Client: The target is a thioredoxin-like fold domain-containing protein from the Bacteroidota/Chlorobiota group.

Target sequence: MKTEVKILHSSCCATGSPIKAHIEKVAENNNINVDIEEFSELKDTMVYGTMTFPSIVVNGKVYDYKKYWTEEKLLSIL

Starting minibinder: PSPAEREARRRELIRLLRLLRGLIIKLTAKIRELQAQGESPQDRKDIRDYKHNLREFIAFFRKSARELRALN

Predicted structure:
């Protein structure tokens, strides 16, 4: 069973972003299977209703990545 | 484009405009809330970031509205 994660980047800041690798590392260290998609075009990201970037979508809910990036916070929503 | 494709695009644009309007309203309210609360350096940075996002949403709203009018 995989946890679906969508990463919502601002258009300027997707290339070279460490967010996917960080989430993968946290998931791997905690034996969580994740399937990560990344989006950076506004037409693709705004459909999730985010007001902030970067954001992540987990289980249909949008989270401000600047508040949820820590391992403890990520584990609470993965 | 076929009449069916044009109607499908029209419906999609209407949905996007409604979503963008809601986001613009919420983001405007959030900016006003932060402006009323304080002047910490972090609050000023957050306000700048939110204002940037607001400008992007307004620009996309205007672009989408122009496209919708062109389909009518």
């Amino acid at each position: 069973m995989k946890t679906e994660v969508k990463i919502l980047h601002s258009s300027c800041c997707a290339t070279g972003s460490p967010i996917k690798a960080h989430i993968e590392k946290v998931a791997e260290n905690n034996n969580i299977n994740v399937d990560i998609e990344e989006f950076s075009e506004l037409k693709d990201t705004m459909v999730y209703g985010t007001m902030t970037f970067p954001s992540i979508v987990v289980n249909g809910k949008v989270y401000d990545y600047k508040k949820y990036w820590t391992e403890e916070k990520l584990l609470s929503i993965l | 484009p076929s009449p069916a494709e044009r109607e499908a695009r029209r419906r999609e644009l209407i949905r996007l405009l409604r979503l963008l309007r809601g986001l613009i309203i919420k983001l405007t309210a959030k900016i006003r809330e932060l402006q009323a609360q304080g002047e910490s350096p972090q609050d000023r940075k957050d306000i700048r970031d939110y204002k940037h996002n607001l400008r992007e949403f307004i620009a996309f709203f205007r672009k989408s509205a122009r496209e919708l009018r062109a389909l009518n």

Consultant: Every structure and outcome here is a computational prediction, not a laboratory measurement.

Client: The first step pairs K26R with E56M. Binder Lys26 only grazes target Met51, and Glu56 grazes target Leu42. Is the change favourable?

Consultant: Yes, it is predicted to be, and this becomes the parent, the design to build on and compare against. Arg26 hydrogen-bonds to the backbone of target Gly49, while Met56 rests against target Leu42 and Phe53. Arginine's reach and methionine's nonpolar character may both help, but their contributions cannot be separated.

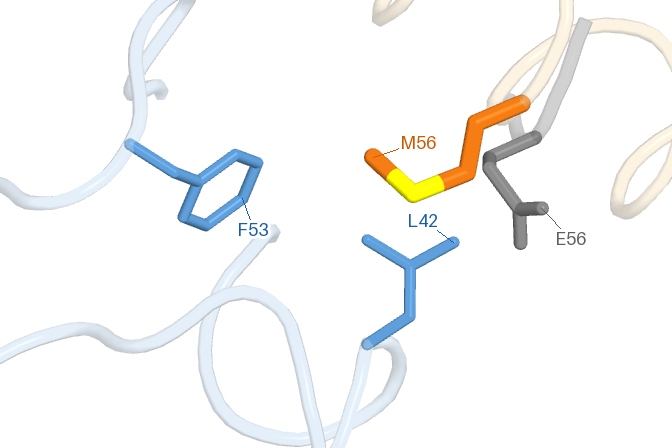
E56M beside target Leu42 and Phe53, with the old side chain gray, the new one orange and target residues blue. These views use one predicted model apiece and draw its polar contacts as dashes; the text counts only contacts that most of the models share.

Client: Which way does binding move with R15L and M56W? Binder Arg15 brushes target Val47, and Met56 lies against target Leu42 and Phe53.

Consultant: Sharply downward in the prediction, so the parent stays. No reliable bound arrangement emerges. Tryptophan may be too bulky for methionine's place, though R15L could also be responsible.

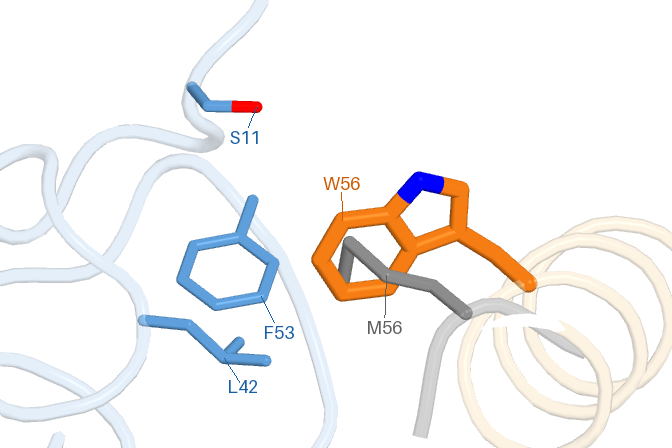
M56W near target Ser11, Leu42 and Phe53.

Client: Do D46Y and N53E weaken or strengthen the grip? Binder Asp46 forms a salt bridge with target Lys67, while Asn53 hydrogen-bonds to target Met51's backbone and touches target Phe53.

Consultant: They greatly weaken the predicted grip, leaving the binder's placement uncertain. Tyrosine lacks the charge for a salt bridge, and glutamate would bring a charge against a largely nonpolar loop. Either might explain it.

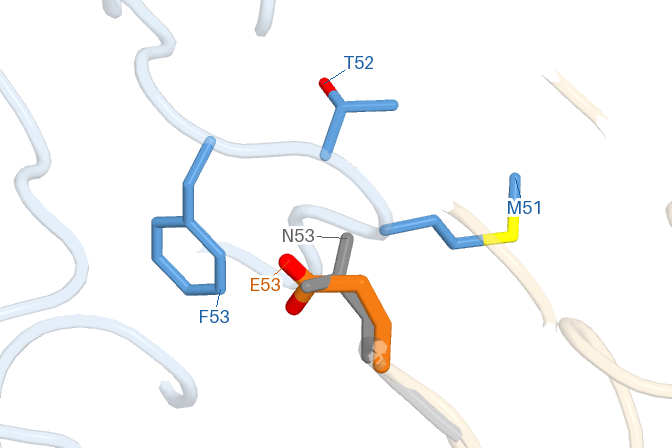
N53E overlaid on the parent's pose, with target Met51, Thr52 and Phe53.

Client: Are L23I and L27F favourable? On the binder's first helix, Leu23 meets target Met46 and Gly49, and Leu27 meets target Met51.

Consultant: No, the pair is predicted to be strongly unfavourable, with no dependable docking. Isoleucine branches near the backbone and phenylalanine adds bulk, so either could spoil a close fit.

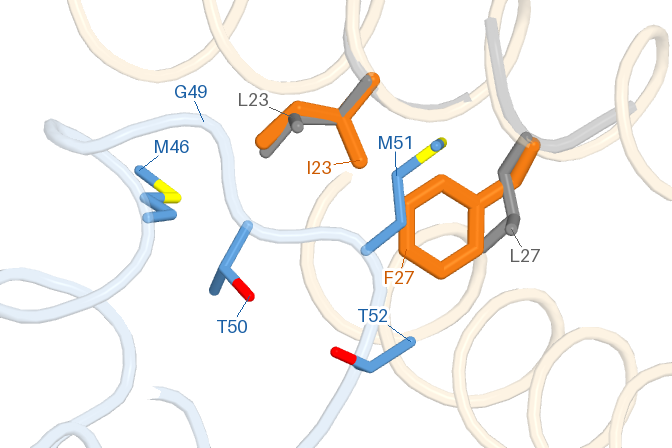
L23I and L27F overlaid on the parent's pose, near target Met46, Gly49 and Met51.

Client: Where does R26I take binding? It replaces the arginine bonded to target Gly49's backbone.

Consultant: Downward, as modelled. Ile26 leans on target Met51, but its side chain cannot donate a hydrogen bond. The nonpolar contact apparently fails to repay that loss.

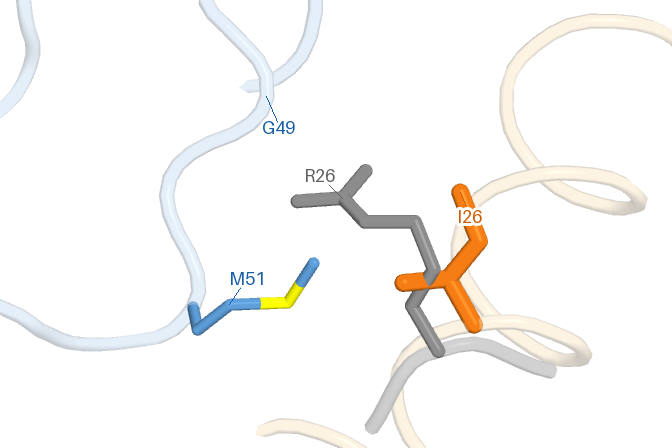
R26I beside target Gly49 and Met51.

Client: Does F57Q tighten or loosen the hold? Phe57, on the binder's second helix, sits against target Leu42 and Phe53.

Consultant: It loosens the predicted hold considerably. Gln57 only skims target Leu42, Met46 and Phe53, and binder Leu23 loses its packing with target Met46. A polar amide seems a poor replacement for a broad ring on this hydrophobic patch.

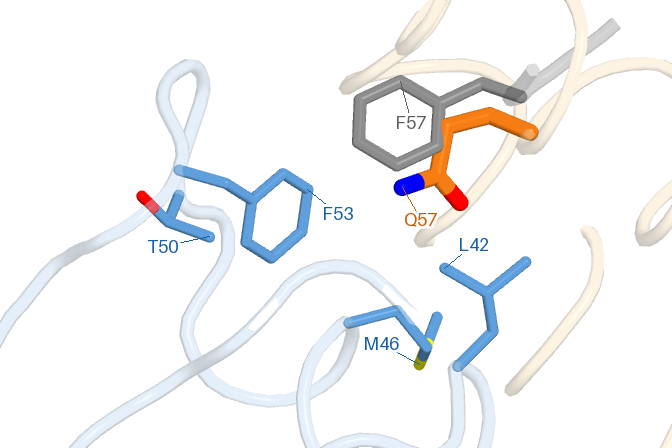
F57Q among target Leu42, Met46, Thr50 and Phe53.

Client: Is R26F a favourable exchange for the arginine that reaches target Gly49?

Consultant: No, it is computed to be highly unfavourable, and the complex cannot be placed with confidence. The ring cannot supply arginine's hydrogen bond, and its rigid bulk may explain why it fares worse than isoleucine.

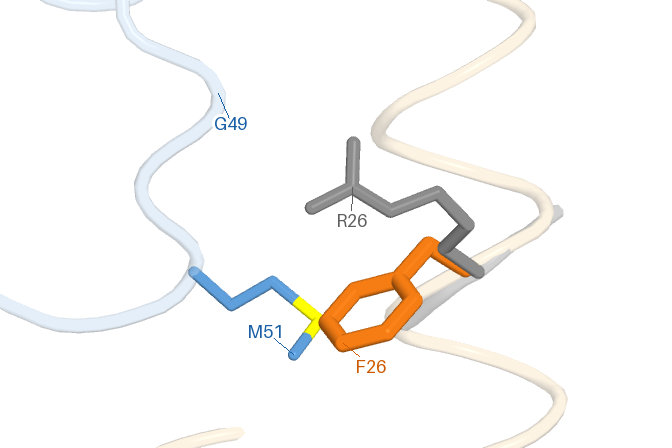
R26F overlaid on the parent's pose, with target Gly49 and Met51.

Client: Which direction does binding take with L23W? Binder Leu23 nestles against target Met46 and Gly49.

Consultant: Steeply downward, by prediction. There is no trustworthy pose to inspect, but leucine lies close to where a target helix gives way to a loop, and there is probably too little room for tryptophan.

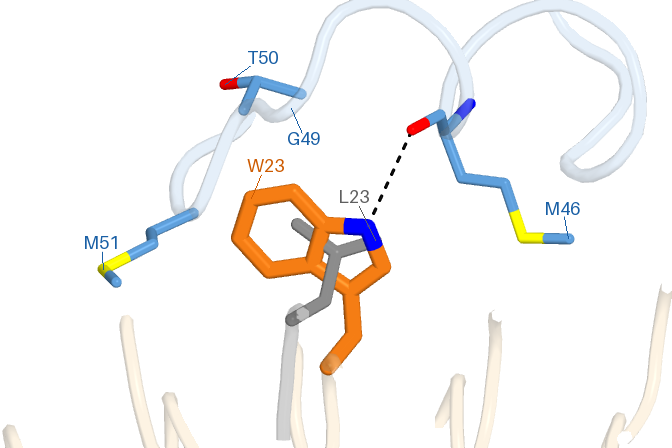
L23W near target Met46, Gly49, Thr50 and Met51.

Client: Does L27T weaken or strengthen the grip? Binder Leu27 touches target Met51.

Consultant: It strengthens the modelled grip and joins the parent. Thr27 still touches target Met51, which binder Phe57 now reaches too. However, binder Asp49 loses its salt bridge to target Lys66, and binder Asn53 its packing with target Phe53. A smaller side chain may let the target loop settle better, though these mixed changes do not clearly explain the gain.

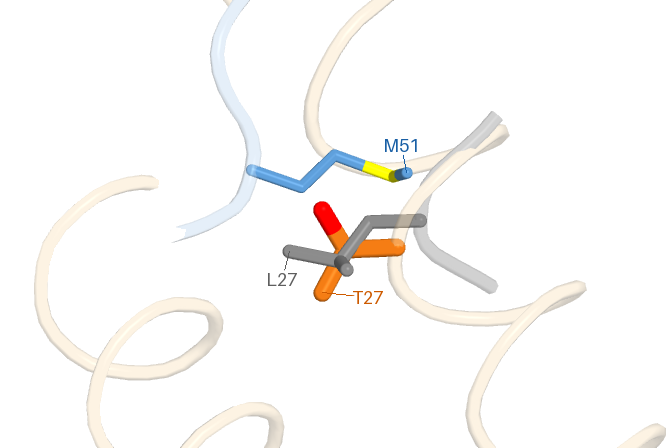
L27T beside target Met51.

Client: Is R26M favourable? In this parent, Arg26 both bonds to target Gly49 and lies along target Met51.

Consultant: No, the prediction is unfavourable. Met26 makes only glancing contact with those residues. A long, flexible chain seems insufficient without arginine's hydrogen-bonding tip.

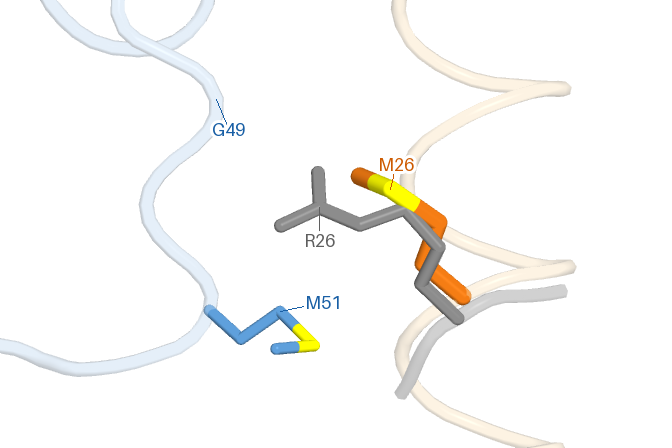
R26M beside target Gly49 and Met51.

Client: How does binding shift with L20E and R26V? Binder Leu20 rests on target Met46, and Arg26 engages target Gly49 and Met51.

Consultant: Far downward in the prediction, with no credible bound structure. Valine gives up the hydrogen bond, while glutamate may bury a charge against methionine. This step cannot apportion the damage.

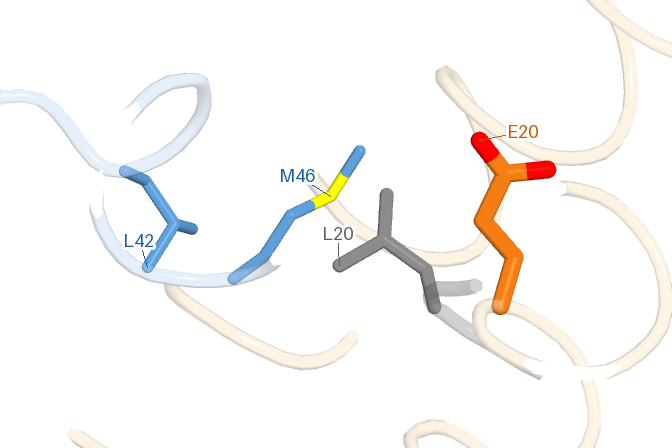
L20E near target Leu42 and Met46.

Client: What do D46E and F57V do to the grip? Binder Asp46 pairs with target Lys67, and Phe57 contacts target Leu42, Met51 and Phe53.

Consultant: They are expected to weaken it severely, and the binding geometry is unresolved. Glutamate keeps the charge, so losing the aromatic ring is the likelier cause, although neither substitution is tested alone.

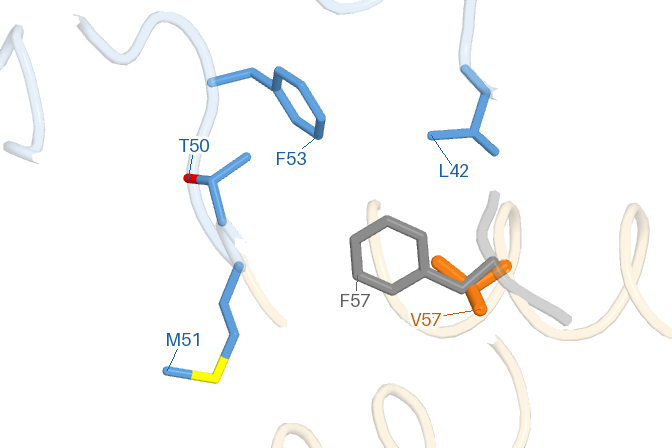
F57V overlaid on the parent's pose, with target Leu42, Thr50, Met51 and Phe53.

Client: Is N53V a favourable change? Binder Asn53 hydrogen-bonds to the backbone of target Met51.

Consultant: It is predicted to be about neutral, so the parent keeps asparagine. Val53 fits against target Met51 and Phe53, while binder Phe57 loses contact with that methionine. New nonpolar packing may roughly offset the missing bond.

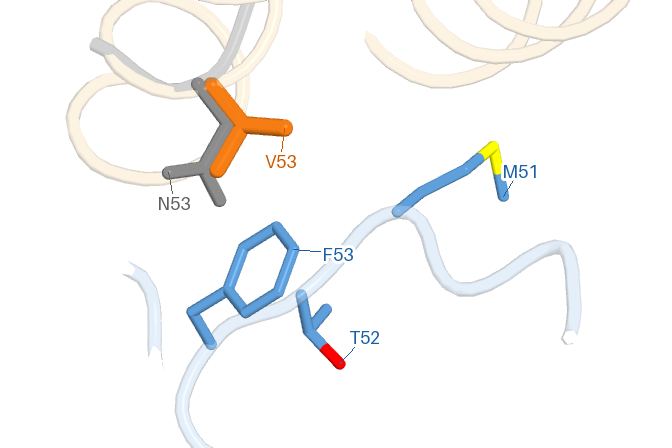
N53V beside target Met51, Thr52 and Phe53.

Client: Which way does F57Q move binding in the present parent, where Phe57 touches target Leu42, Met51 and Phe53?

Consultant: A long way downward again, as computed. Gln57 merely brushes target Leu42. Binder Asp46, Tyr50 and Met56 also lose their respective contacts with target Lys67, Thr52 and Phe53, suggesting that the ring helps seat the whole second helix.

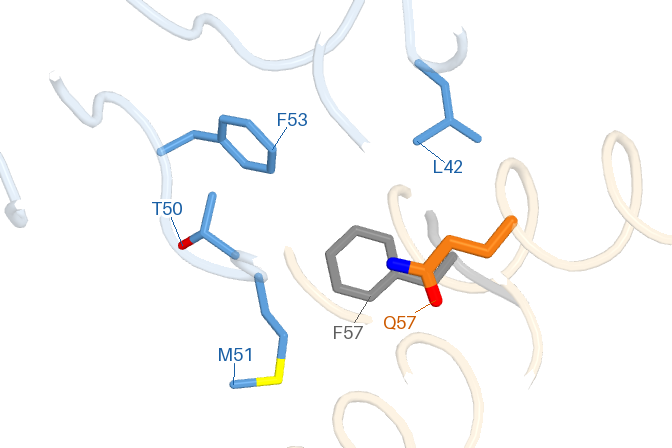
F57Q among target Leu42, Thr50, Met51 and Phe53.

Client: Does L20A weaken or strengthen the hold? Binder Leu20 lies against target Met46.

Consultant: It greatly strengthens the predicted hold, and this becomes the parent. Ala20 still contacts target Met46, and binder Asn53 regains its packing with target Phe53. Alanine suits helices, and its small size may ease crowding around the methionine, though the contacts alone hardly explain so large a gain.

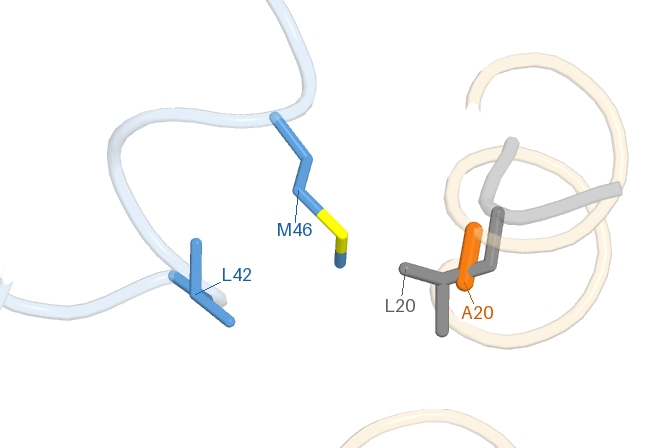
L20A near target Leu42 and Met46.

Client: Are R26L and F57T favourable together? Binder Arg26 engages target Gly49 and Met51, while Phe57 now covers target Leu42 and Phe53.

Consultant: No, they are predicted to be very unfavourable. Leu26 scarcely reaches target Gly49, and Thr57 only grazes target Leu42 and Met51. Binder Met56 loses target Ser10 and Phe53. Binder Leu23 and Asn53 pick up target Met51, and binder Tyr50 trades packing for a hydrogen bond with target Thr52. That rearrangement apparently cannot replace the arginine's bond and the aromatic ring.

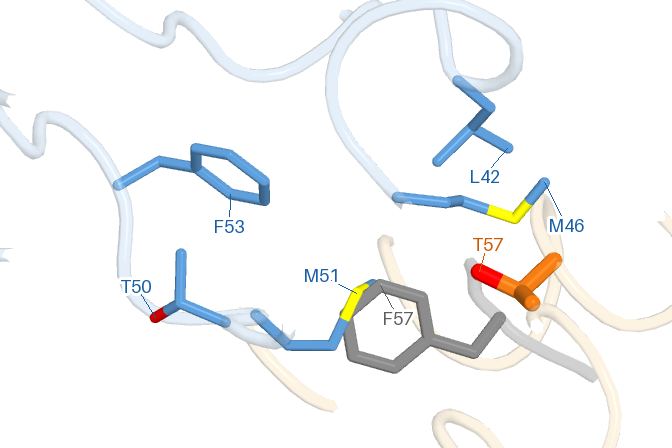
F57T among target Leu42, Met46, Met51 and Phe53.

Client: Which design ranks highest overall?

Consultant: The one carrying L20A, K26R, L27T and E56M, which is predicted to bind far better than the start and has a confidently modelled interface.

Its sequence: PSPAEREARRRELIRLLRLARGLIIRTTAKIRELQAQGESPQDRKDIRDYKHNLRMFIAFFRKSARELRALN

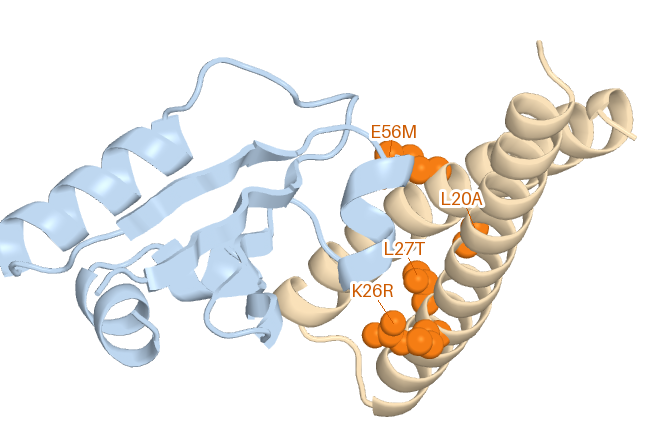
The final complex, with the target pale blue, the binder pale orange and side chains that differ from the start as orange spheres.

Client: What does this target want from a binder?

Consultant: The predictions favour nonpolar cover for target Leu42, Met46, Met51 and Phe53. On the binder's first helix, Leu16, Leu19, Ala20 and Leu23 surround target Met46. On the second, Met56, Phe57 and Phe60 cover the patch around target Leu42 and Phe53, while Tyr50 meets target Met51 and Thr52. Smaller side chains, alanine and threonine, outperform leucine at binder positions 20 and 27 respectively.

Among polar contacts, they favour binder Arg26 bonding to target Gly49's backbone. Binder Asp46 retains its salt bridge with target Lys67, though its value is never isolated, and position 53 accepts either hydrogen-bonding asparagine or nonpolar valine.

The predictions argue against hydrophobic replacements for binder Arg26, giving up the ring at 57, or tryptophan at 23. Glutamate at 20 or 53 and tryptophan at 56 are also suspect, but that evidence comes only from paired substitutions.